# Tuning a minibinder against a bacterial MaoC-like protein

The target is a bacterial MaoC-like domain-containing protein. The site studied here takes in its N-terminal region, including a short strand, and a helix and loop from further along the chain.

Target sequence: MNLYFEDFEVGEKFSTPGRSIFNTDIVNFVGLTGMYEDLFCNLEYIEKASAFKKRIVPGALTLSVSVGLFSRTCWFDKTGLALTGFRKINFINPLVPGDTIRNECEVIGKQESERRDGGILTLQVIVKNQRDEDIVSYQTLGLMAKRG

The starting design is a 94-residue minibinder: SSRESREEKLEQVLEFAEEQFEKGGVDFLELKIPPKEKGSKEYRMTVRNTKTGESKSFTLRPSAFKQVRRSGPLFEVTLSRRMFPVVVRKLLEE

Structure prediction before any mutation:
């Protein structure tokens, strides 16, 4: 399914499908990014140094998974042209392996793009876990195709 | 009995949705489409009022698969009153 810039209005709200995050995701993210820190890779260090006694999901991983959840809506197929910015990223509560997240979203801005035949859609995003706790808040700026 | 046209089905979905939005001040509705079952050519769309639990299911044509194929095991979203018909019209498009 492909929704266009014109299909979104300021004030519209929606949610994405959910996804669980496991230790395997952390291992893959660390391997991809090179983030080989004792906090993520050394269980003895985590046991001795961490208030949670568990590996915490890296904030950047949570943010990346959250952005990926927009693909699961299937609304941006061929019409989501570029992610052009993030604003006001705040990491609110920790996430641990086994937690499930989803995005709760609101359209907070629309701007015609002079450079391209499209528009910038601004979304306020609240990432929530399975207990409805706020995990991360941020805003995306995304270039969307226009219907024509 | 005759086959339900796309327009008749759209009218039924939107009628149910408007009834739910007017009941109890619901701000958005849940829309679920599970993956097609093996051997089946049909998709089922369930619309649910998250406040009351009231729901109704609608059979979708195989073309709906193209609209949700990248969602993975379950297409599940919540939609505001204005956005709901925009998404449903696309799902029922041929």
């Amino acid at each position: 399914m492909n929704l266009y810039f014109e299909d979104f209005e300021v004030g519209e709200k929606f949610s994405t499908p959910g996804r669980s995050i496991f230790n395997t995701d952390i291992v893959n993210f660390v391997g991809l990014t090179g983030m080989y820190e004792d906090l993520f890779c050394n269980l003895e260090y985590i046991e001795k140094a961490s208030a949670f006694k568990k590996r915490i999901v890296p904030g950047a991983l949570t943010l990346s998974v959250s952005v990926g959840l927009f693909s699961r809506t299937c609304w941006f197929d061929k019409t989501g042209l570029a992610l052009t910015g993030f604003r006001k990223i705040n990491f609110i509560n920790p996430l641990v392996p086994g937690d499930t997240i989803r995005n709760e979203c609101e359209v907070i801005g629309k701007q015609e793009s002079e450079r391209r035949d499209g528009g910038i859609l601004t979304l306020q995003v609240i990432v929530k876990n399975q207990r409805d706790e706020d995990i991360v808040s941020y805003q995306t700026l995304g270039l969307m195709a226009k219907r024509g | 009995s005759s086959r339900e046209s796309r327009e008749e089905k759209l009218e039924q979905v939107l009628e149910f949705a408007e009834e739910q939005f007017e009941k109890g001040g619901v701000d958005f509705l849940e829309l679920k489409i599970p993956p097609k079952e093996k051997g089946s050519k049909e998709y089922r769309m369930t619309v649910r009022n998250t406040k009351t639990g009231e729901s109704k299911s609608f059979t979708l044509r195989p073309s709906a698969f193209k609209q949700v194929r990248r969602s993975g095991p379950l297409f599940e979203v919540t939609l505001s009153r204005r956005m709901f018909p925009v998404v449903v019209r696309k799902l029922l498009e041929e």

All structures and binding effects here are predicted by computer, not measured in a lab. Each trial mutates the baseline, meaning the best design so far, and its mutations carry forward only if it beats that design.

1. Binder Ser80 hydrogen-bonds to target Glu12 and Lys13, and binder Arg82 forms a salt bridge with target Glu9. Can I order p.Ser80Asn/p.Arg82Met without worrying about losing binding? No, binding is predicted to drop. The variant has no reliable placement on the target. Removing a positive charge beside two glutamates may hurt, though either mutation could be responsible.

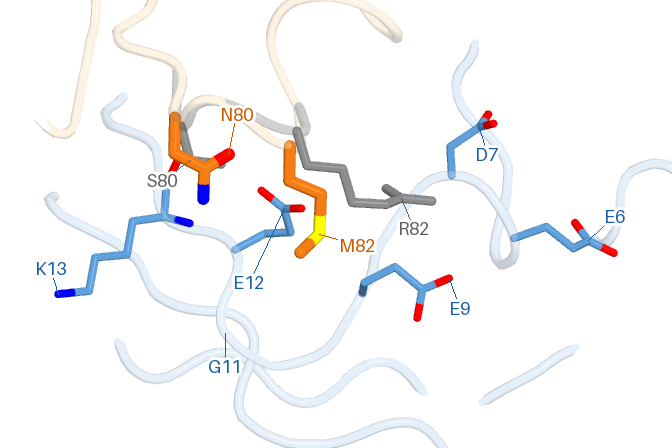
p.Ser80Asn/p.Arg82Met overlaid on the baseline pose near target Glu9, Glu12 and Lys13, with old side chains gray, new ones orange and target residues blue. These views use one predicted model apiece and draw its polar contacts as dashes; the text follows the consensus of the predictions, so the two can differ.

2. Binder Arg70 makes a salt bridge with target Asp77, while binder Ser71 hydrogen-bonds to target Arg72. Compared with the baseline, does p.Arg70Thr/p.Ser71Ala improve binding? No, predicted binding declines. The complex is too uncertain to inspect, but threonine cannot form a salt bridge and alanine has no hydroxyl, so lost polar contacts are a possible cause.

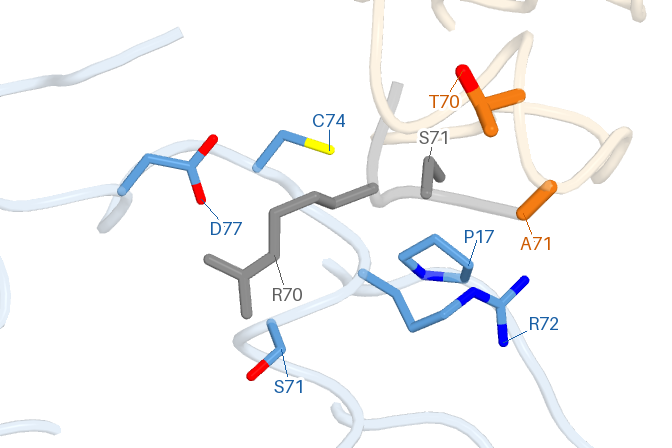
p.Arg70Thr/p.Ser71Ala overlaid on the baseline pose near target Arg72, Cys74 and Asp77.

3. Binder Ser71 bonds to target Arg72, and binder Lys90 rests against target Met1, near the like charge of target Arg147. Is p.Ser71Val/p.Lys90Leu one to keep or toss? Toss it, since modelled binding worsens. No trustworthy bound arrangement emerges. Any relief from charge repulsion is apparently outweighed by the cost of making these two positions hydrophobic.

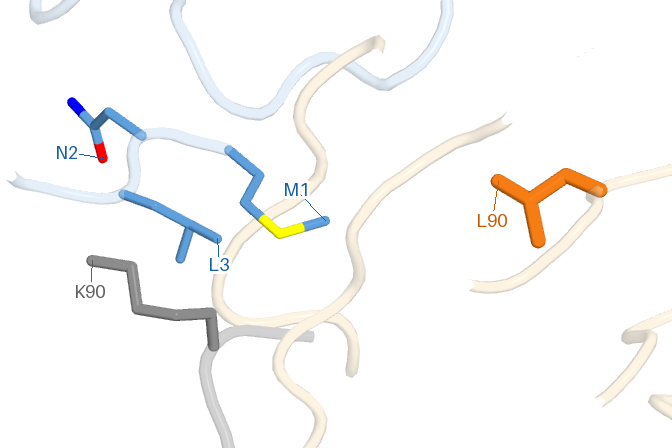
p.Lys90Leu overlaid on the baseline pose beside target Met1, Asn2 and Leu3.

4. What is the expected effect of p.Lys66Arg/p.Ser71Arg, given that binder Lys66 only grazes target Met1 and binder Ser71 bonds to target Arg72? It is expected to diminish binding. The binder's position becomes uncertain. A bulky positive residue next to target Arg72 could be unfavorable, but that is an inference from chemistry alone.

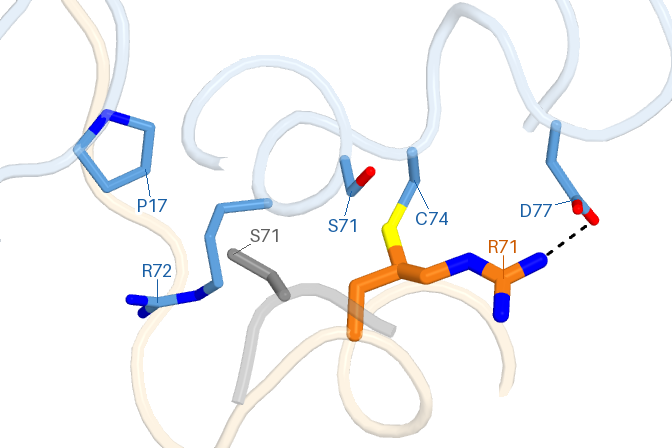
p.Ser71Arg with target Pro17, Arg72, Cys74 and Asp77.

5. Binder Thr78 and Ser80 pair backbone to backbone with target Ser15 and Lys13, and their hydroxyls add further hydrogen bonds. Is p.Thr78Gln/p.Ser80Tyr safe to order? No, the prediction is weaker binding. The variant finds no convincing fit, perhaps because larger side chains are hard to accommodate where the two backbones run so close.

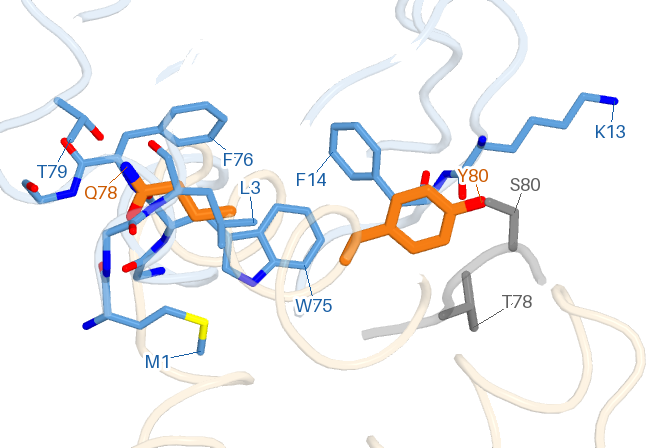
p.Thr78Gln/p.Ser80Tyr overlaid on the baseline pose, with target residues including Lys13, Phe14 and Trp75.

6. In the binder, Gln67 hydrogen-bonds to target Met1, Leu79 leans on target Trp75, and Arg82 pairs with target Glu9. Does p.Gln67Thr/p.Leu79Met/p.Arg82Lys bind better than the baseline? No, computed binding is on a par, so the starting design stays. Thr67 still touches target Met1, though without the hydrogen bonds, while Met79 retains the tryptophan contact and Lys82 the salt bridge. Preserving hydrophobic character at 79 and positive charge at 82 probably explains the tolerance.

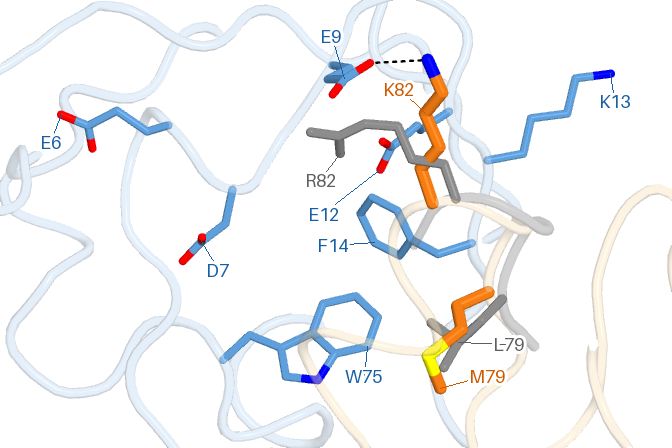
p.Leu79Met/p.Arg82Lys with target Glu9, Glu12, Phe14 and Trp75.

7. Binder Phe28 has no lasting target contact, binder Ser71 bonds to target Arg72, and binder Phe75 lies against target Met1 and Thr73. Should we keep or toss p.Phe28Gln/p.Ser71Ala/p.Phe75Tyr? Keep it: predicted binding improves greatly, making this the new baseline. Tyr75 stays against target Thr73 and hydrogen-bonds to that residue's backbone and to target Trp75. Gln28 meets target Lys13, which also gains a salt bridge from binder Asp27, while Ala71 only brushes target Arg72 and Cys74. The tyrosine hydroxyl and the newly engaged loop are both plausible contributors, though neither is tested alone. The serine at 71 is evidently dispensable here, which casts suspicion on the loss of binder Arg70 in trial 2.

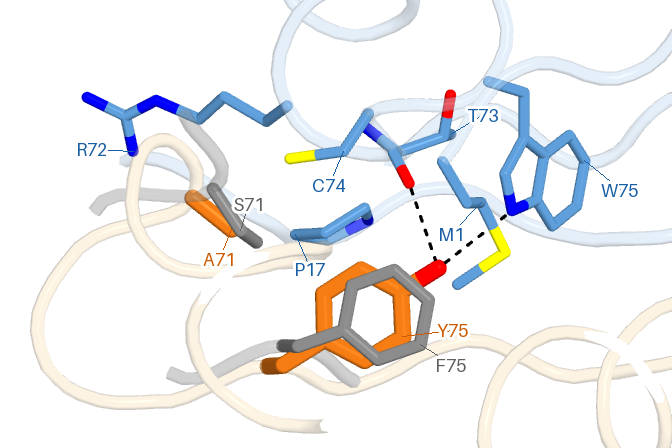
p.Ser71Ala/p.Phe75Tyr with target Arg72, Thr73, Cys74 and Trp75.

8. Binder Lys32 makes no persistent contact, and binder Glu76 just skims target Thr16 and Pro17. What should we expect from p.Lys32Leu/p.Glu76Arg? It is expected to enhance binding, and both mutations join the baseline. Leu32 remains off the interface and Arg76 is as peripheral as the glutamate was, so the contacts do not explain the gain. Both sit on binder strands and might affect the binder's own fold.

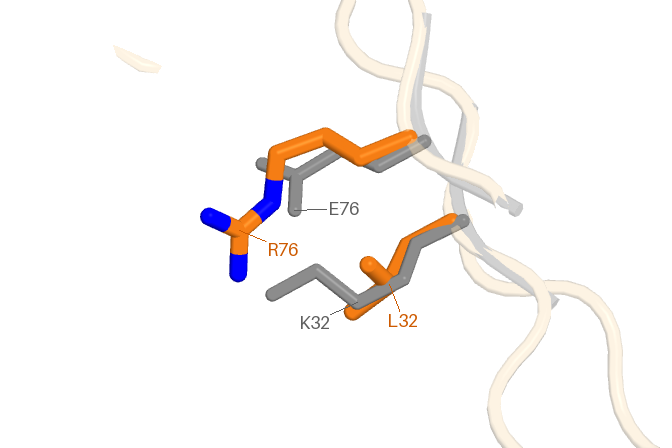
p.Lys32Leu/p.Glu76Arg, with no target residue near enough to draw.

9. Binder Glu11 is off the interface in the first helix, whereas binder Thr78 touches and hydrogen-bonds to target Ser15. Can I order p.Glu11Asp/p.Thr78Ser without losing binding? Yes, modelled binding holds steady, although neither mutation is carried forward. Asp11 makes no stable contact. Ser78 loses some packing and a bond to the backbone of target Ser15, but retains the strand pairing and a hydroxyl, which seems sufficient here.

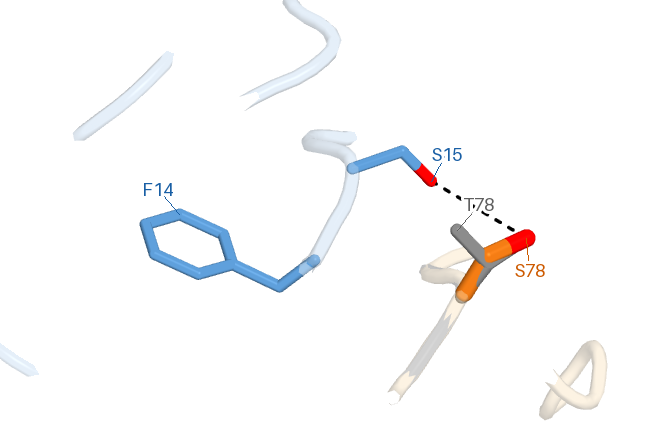
p.Thr78Ser beside target Phe14 and Ser15.

10. Binder Lys66 now has no consistent target contact, and binder Val86, in the third helix, sits against target Asp7. Does p.Lys66Glu/p.Val86Thr improve on the baseline? No, predicted binding is about level, and the baseline stands. Glu66 stays clear of the target, and Thr86 preserves the aspartate contact, probably because threonine and valine have nearly the same shape.

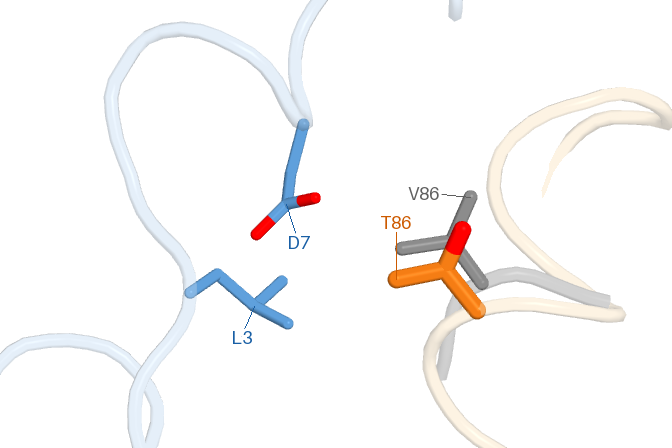
p.Val86Thr beside target Leu3 and Asp7.

11. With binder Thr78 still bonded to target Ser15 and binder Val86 against target Asp7, is p.Thr78Ser/p.Val86Thr a keep or a toss? A toss, because computed binding worsens. Ser78 and Thr86 behave as in the previous two trials, but binder Arg82 also loses a backbone hydrogen bond to target Glu12. Each mutation was tolerated in other company, so small costs may be adding up.

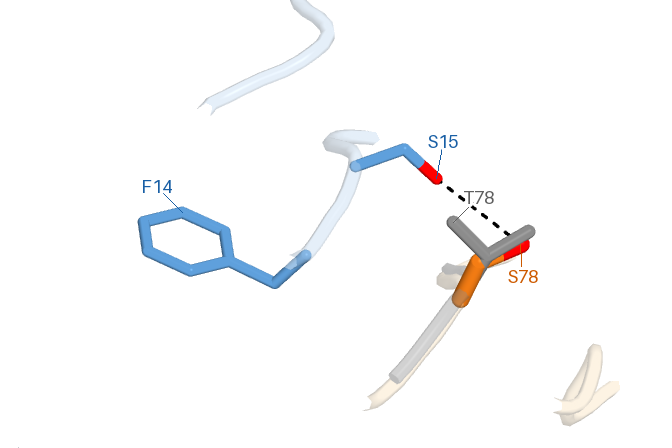
p.Thr78Ser shown with target Phe14 and Ser15.

12. Binder Gln28 contacts target Lys13, and binder Met83 nestles among target Phe8, Phe14 and Trp75. What is the expected effect of p.Gln28Ser/p.Met83Arg? It is expected to diminish binding sharply. Arg83 still touches the phenylalanines and gains a salt bridge with target Glu12 and a bond to the backbone of target Asp7, but it leaves the tryptophan. Ser28 disengages, and binder Asp27 loses its salt bridge. The new polar contacts probably cannot repay putting a charge at an aromatic patch while also loosening the loop.

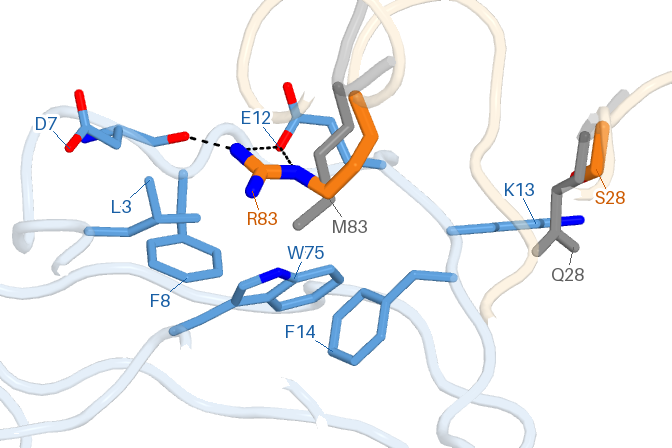
p.Gln28Ser/p.Met83Arg with target Phe8, Glu12, Lys13, Phe14 and Trp75.

13. Binder Glu8 and Pro85, in the first and third helices, have no regular contact with the target. Can I order p.Glu8Arg/p.Pro85Lys without worry? Yes, binding is predicted to improve, and this becomes the baseline. Neither new residue engages the target. Elsewhere, binder Arg82 gains a hydrogen bond to the backbone of target Asp7, binder Ser80 loses its bond to target Glu12, and binder Ala71 and Thr78 lose some packing. These shifts give no clear explanation. Replacing proline may steady the helix, or added positive charge may suit the site's acidic residues.

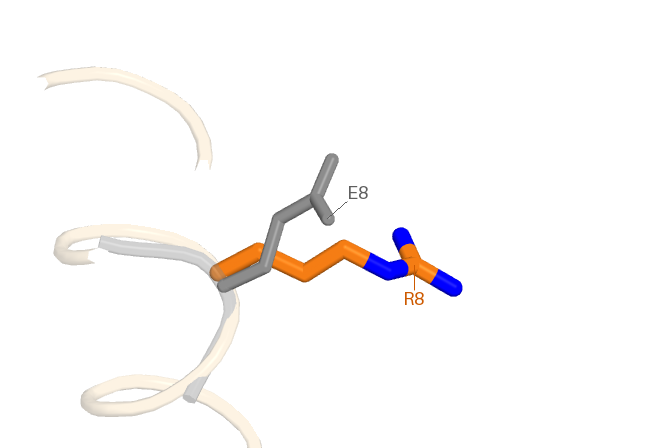
p.Glu8Arg, with no target residue close enough to appear.

14. Binder Arg76 lightly brushes target Thr16 and Pro17, and binder Leu79 rests on target Trp75. Compared with the baseline, does p.Arg76Leu/p.Leu79Ile bind better? No, modelled binding declines. Both new residues keep the same neighbors, but binder Thr78, between them, loses a hydrogen bond to the backbone of target Ser15. Isoleucine's branching near the backbone might shift the strand, and the lost charge at 76 could also matter.

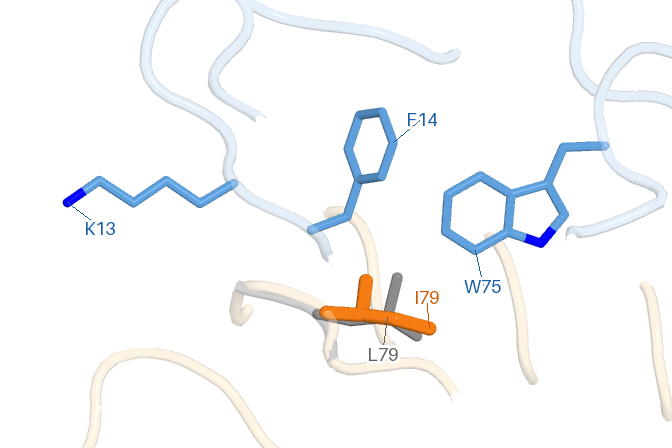
p.Leu79Ile with target Lys13, Phe14 and Trp75.

15. Binder Ser80 hydrogen-bonds to target Lys13, while binder Met83 contacts target Phe8, Glu12, Phe14 and Trp75. Do we keep or toss p.Ser80Val/p.Met83Gln? Toss it, as predicted binding is far worse. Val80 retains the backbone pairing but has no hydroxyl to offer, and Gln83 bonds to target Glu12 while giving up the aromatic contacts. Despite small gains elsewhere, binder Asp27 loses its salt bridge and binder Gln67 its hold on target Met1. Together with trial 12, this suggests that position 83 needs a hydrophobic side chain, although neither trial changes it alone.

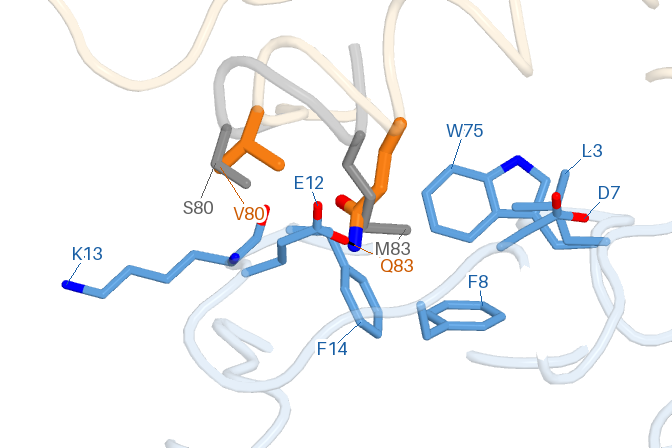
p.Ser80Val/p.Met83Gln with target Phe8, Glu12, Lys13, Phe14 and Trp75.

16. Binder Arg76 skirts target Thr16 and Pro17, and binder Thr78 and Ser80 bond to target Ser15 and Lys13. What should p.Arg76Phe/p.Thr78Ile/p.Ser80Gly do to binding? It is expected to diminish it greatly. There is no dependable model of the complex to read contacts from. Removing both hydroxyls and introducing a flexible glycine may undermine the strand pairing.

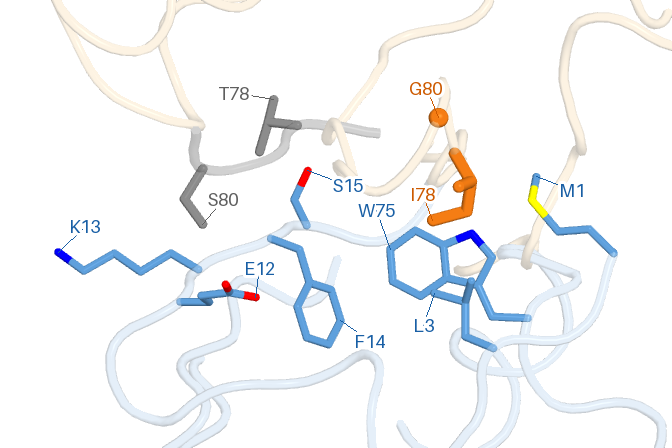
p.Thr78Ile/p.Ser80Gly overlaid on the baseline pose near target Glu12, Lys13, Phe14 and Ser15.

The best design overall comes from trial 13 and is predicted to bind far better than the start. It carries p.Glu8Arg/p.Phe28Gln/p.Lys32Leu/p.Ser71Ala/p.Phe75Tyr/p.Glu76Arg/p.Pro85Lys, and its interface is modelled with confidence.

Final sequence: SSRESRERKLEQVLEFAEEQFEKGGVDQLELLIPPKEKGSKEYRMTVRNTKTGESKSFTLRPSAFKQVRRAGPLYRVTLSRRMFKVVVRKLLEE

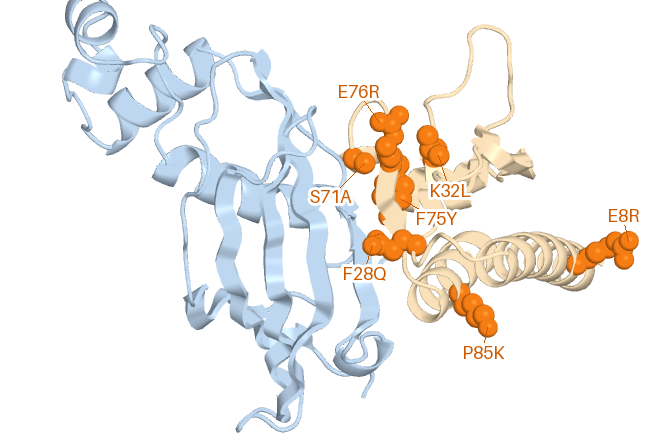
The whole final complex, with the target pale blue, the binder pale orange and side chains that differ from the start as orange spheres.

So what does this target want? The predictions favor a binder that pairs its backbone with target Lys13 and Ser15, using small hydroxyl-bearing residues such as Thr78 and Ser80. Beside that pairing they favor hydrophobic cover: binder Leu79, Met83 and Val87 gather around target Trp75, with Met83 also reaching target Phe8 and Phe14. Binder Gln67, Val87 and Leu91 hold target Met1.

Around this center, the favored design matches charges, with binder Arg70 opposite target Asp77, binder Asp27 opposite target Lys13, and binder Arg82 opposite target Glu9 and Glu12. Lysine also appears acceptable at 82. The largest predicted gain comes with Tyr75, an aromatic residue that can also hydrogen-bond, arriving alongside Gln28 and Ala71. Further gains come from paired mutations outside the main contacts, each pair making the binder more positive.

The predictions argue against polar or charged residues at binder position 83, bulky or hydroxyl-free replacements at 78 and 80, and removing the positive charge at 70, 76 or 82. All these warnings rest on mutations made in groups, so individual blame is uncertain. Even substitutions that look harmless in separate trials can lower predicted binding when combined.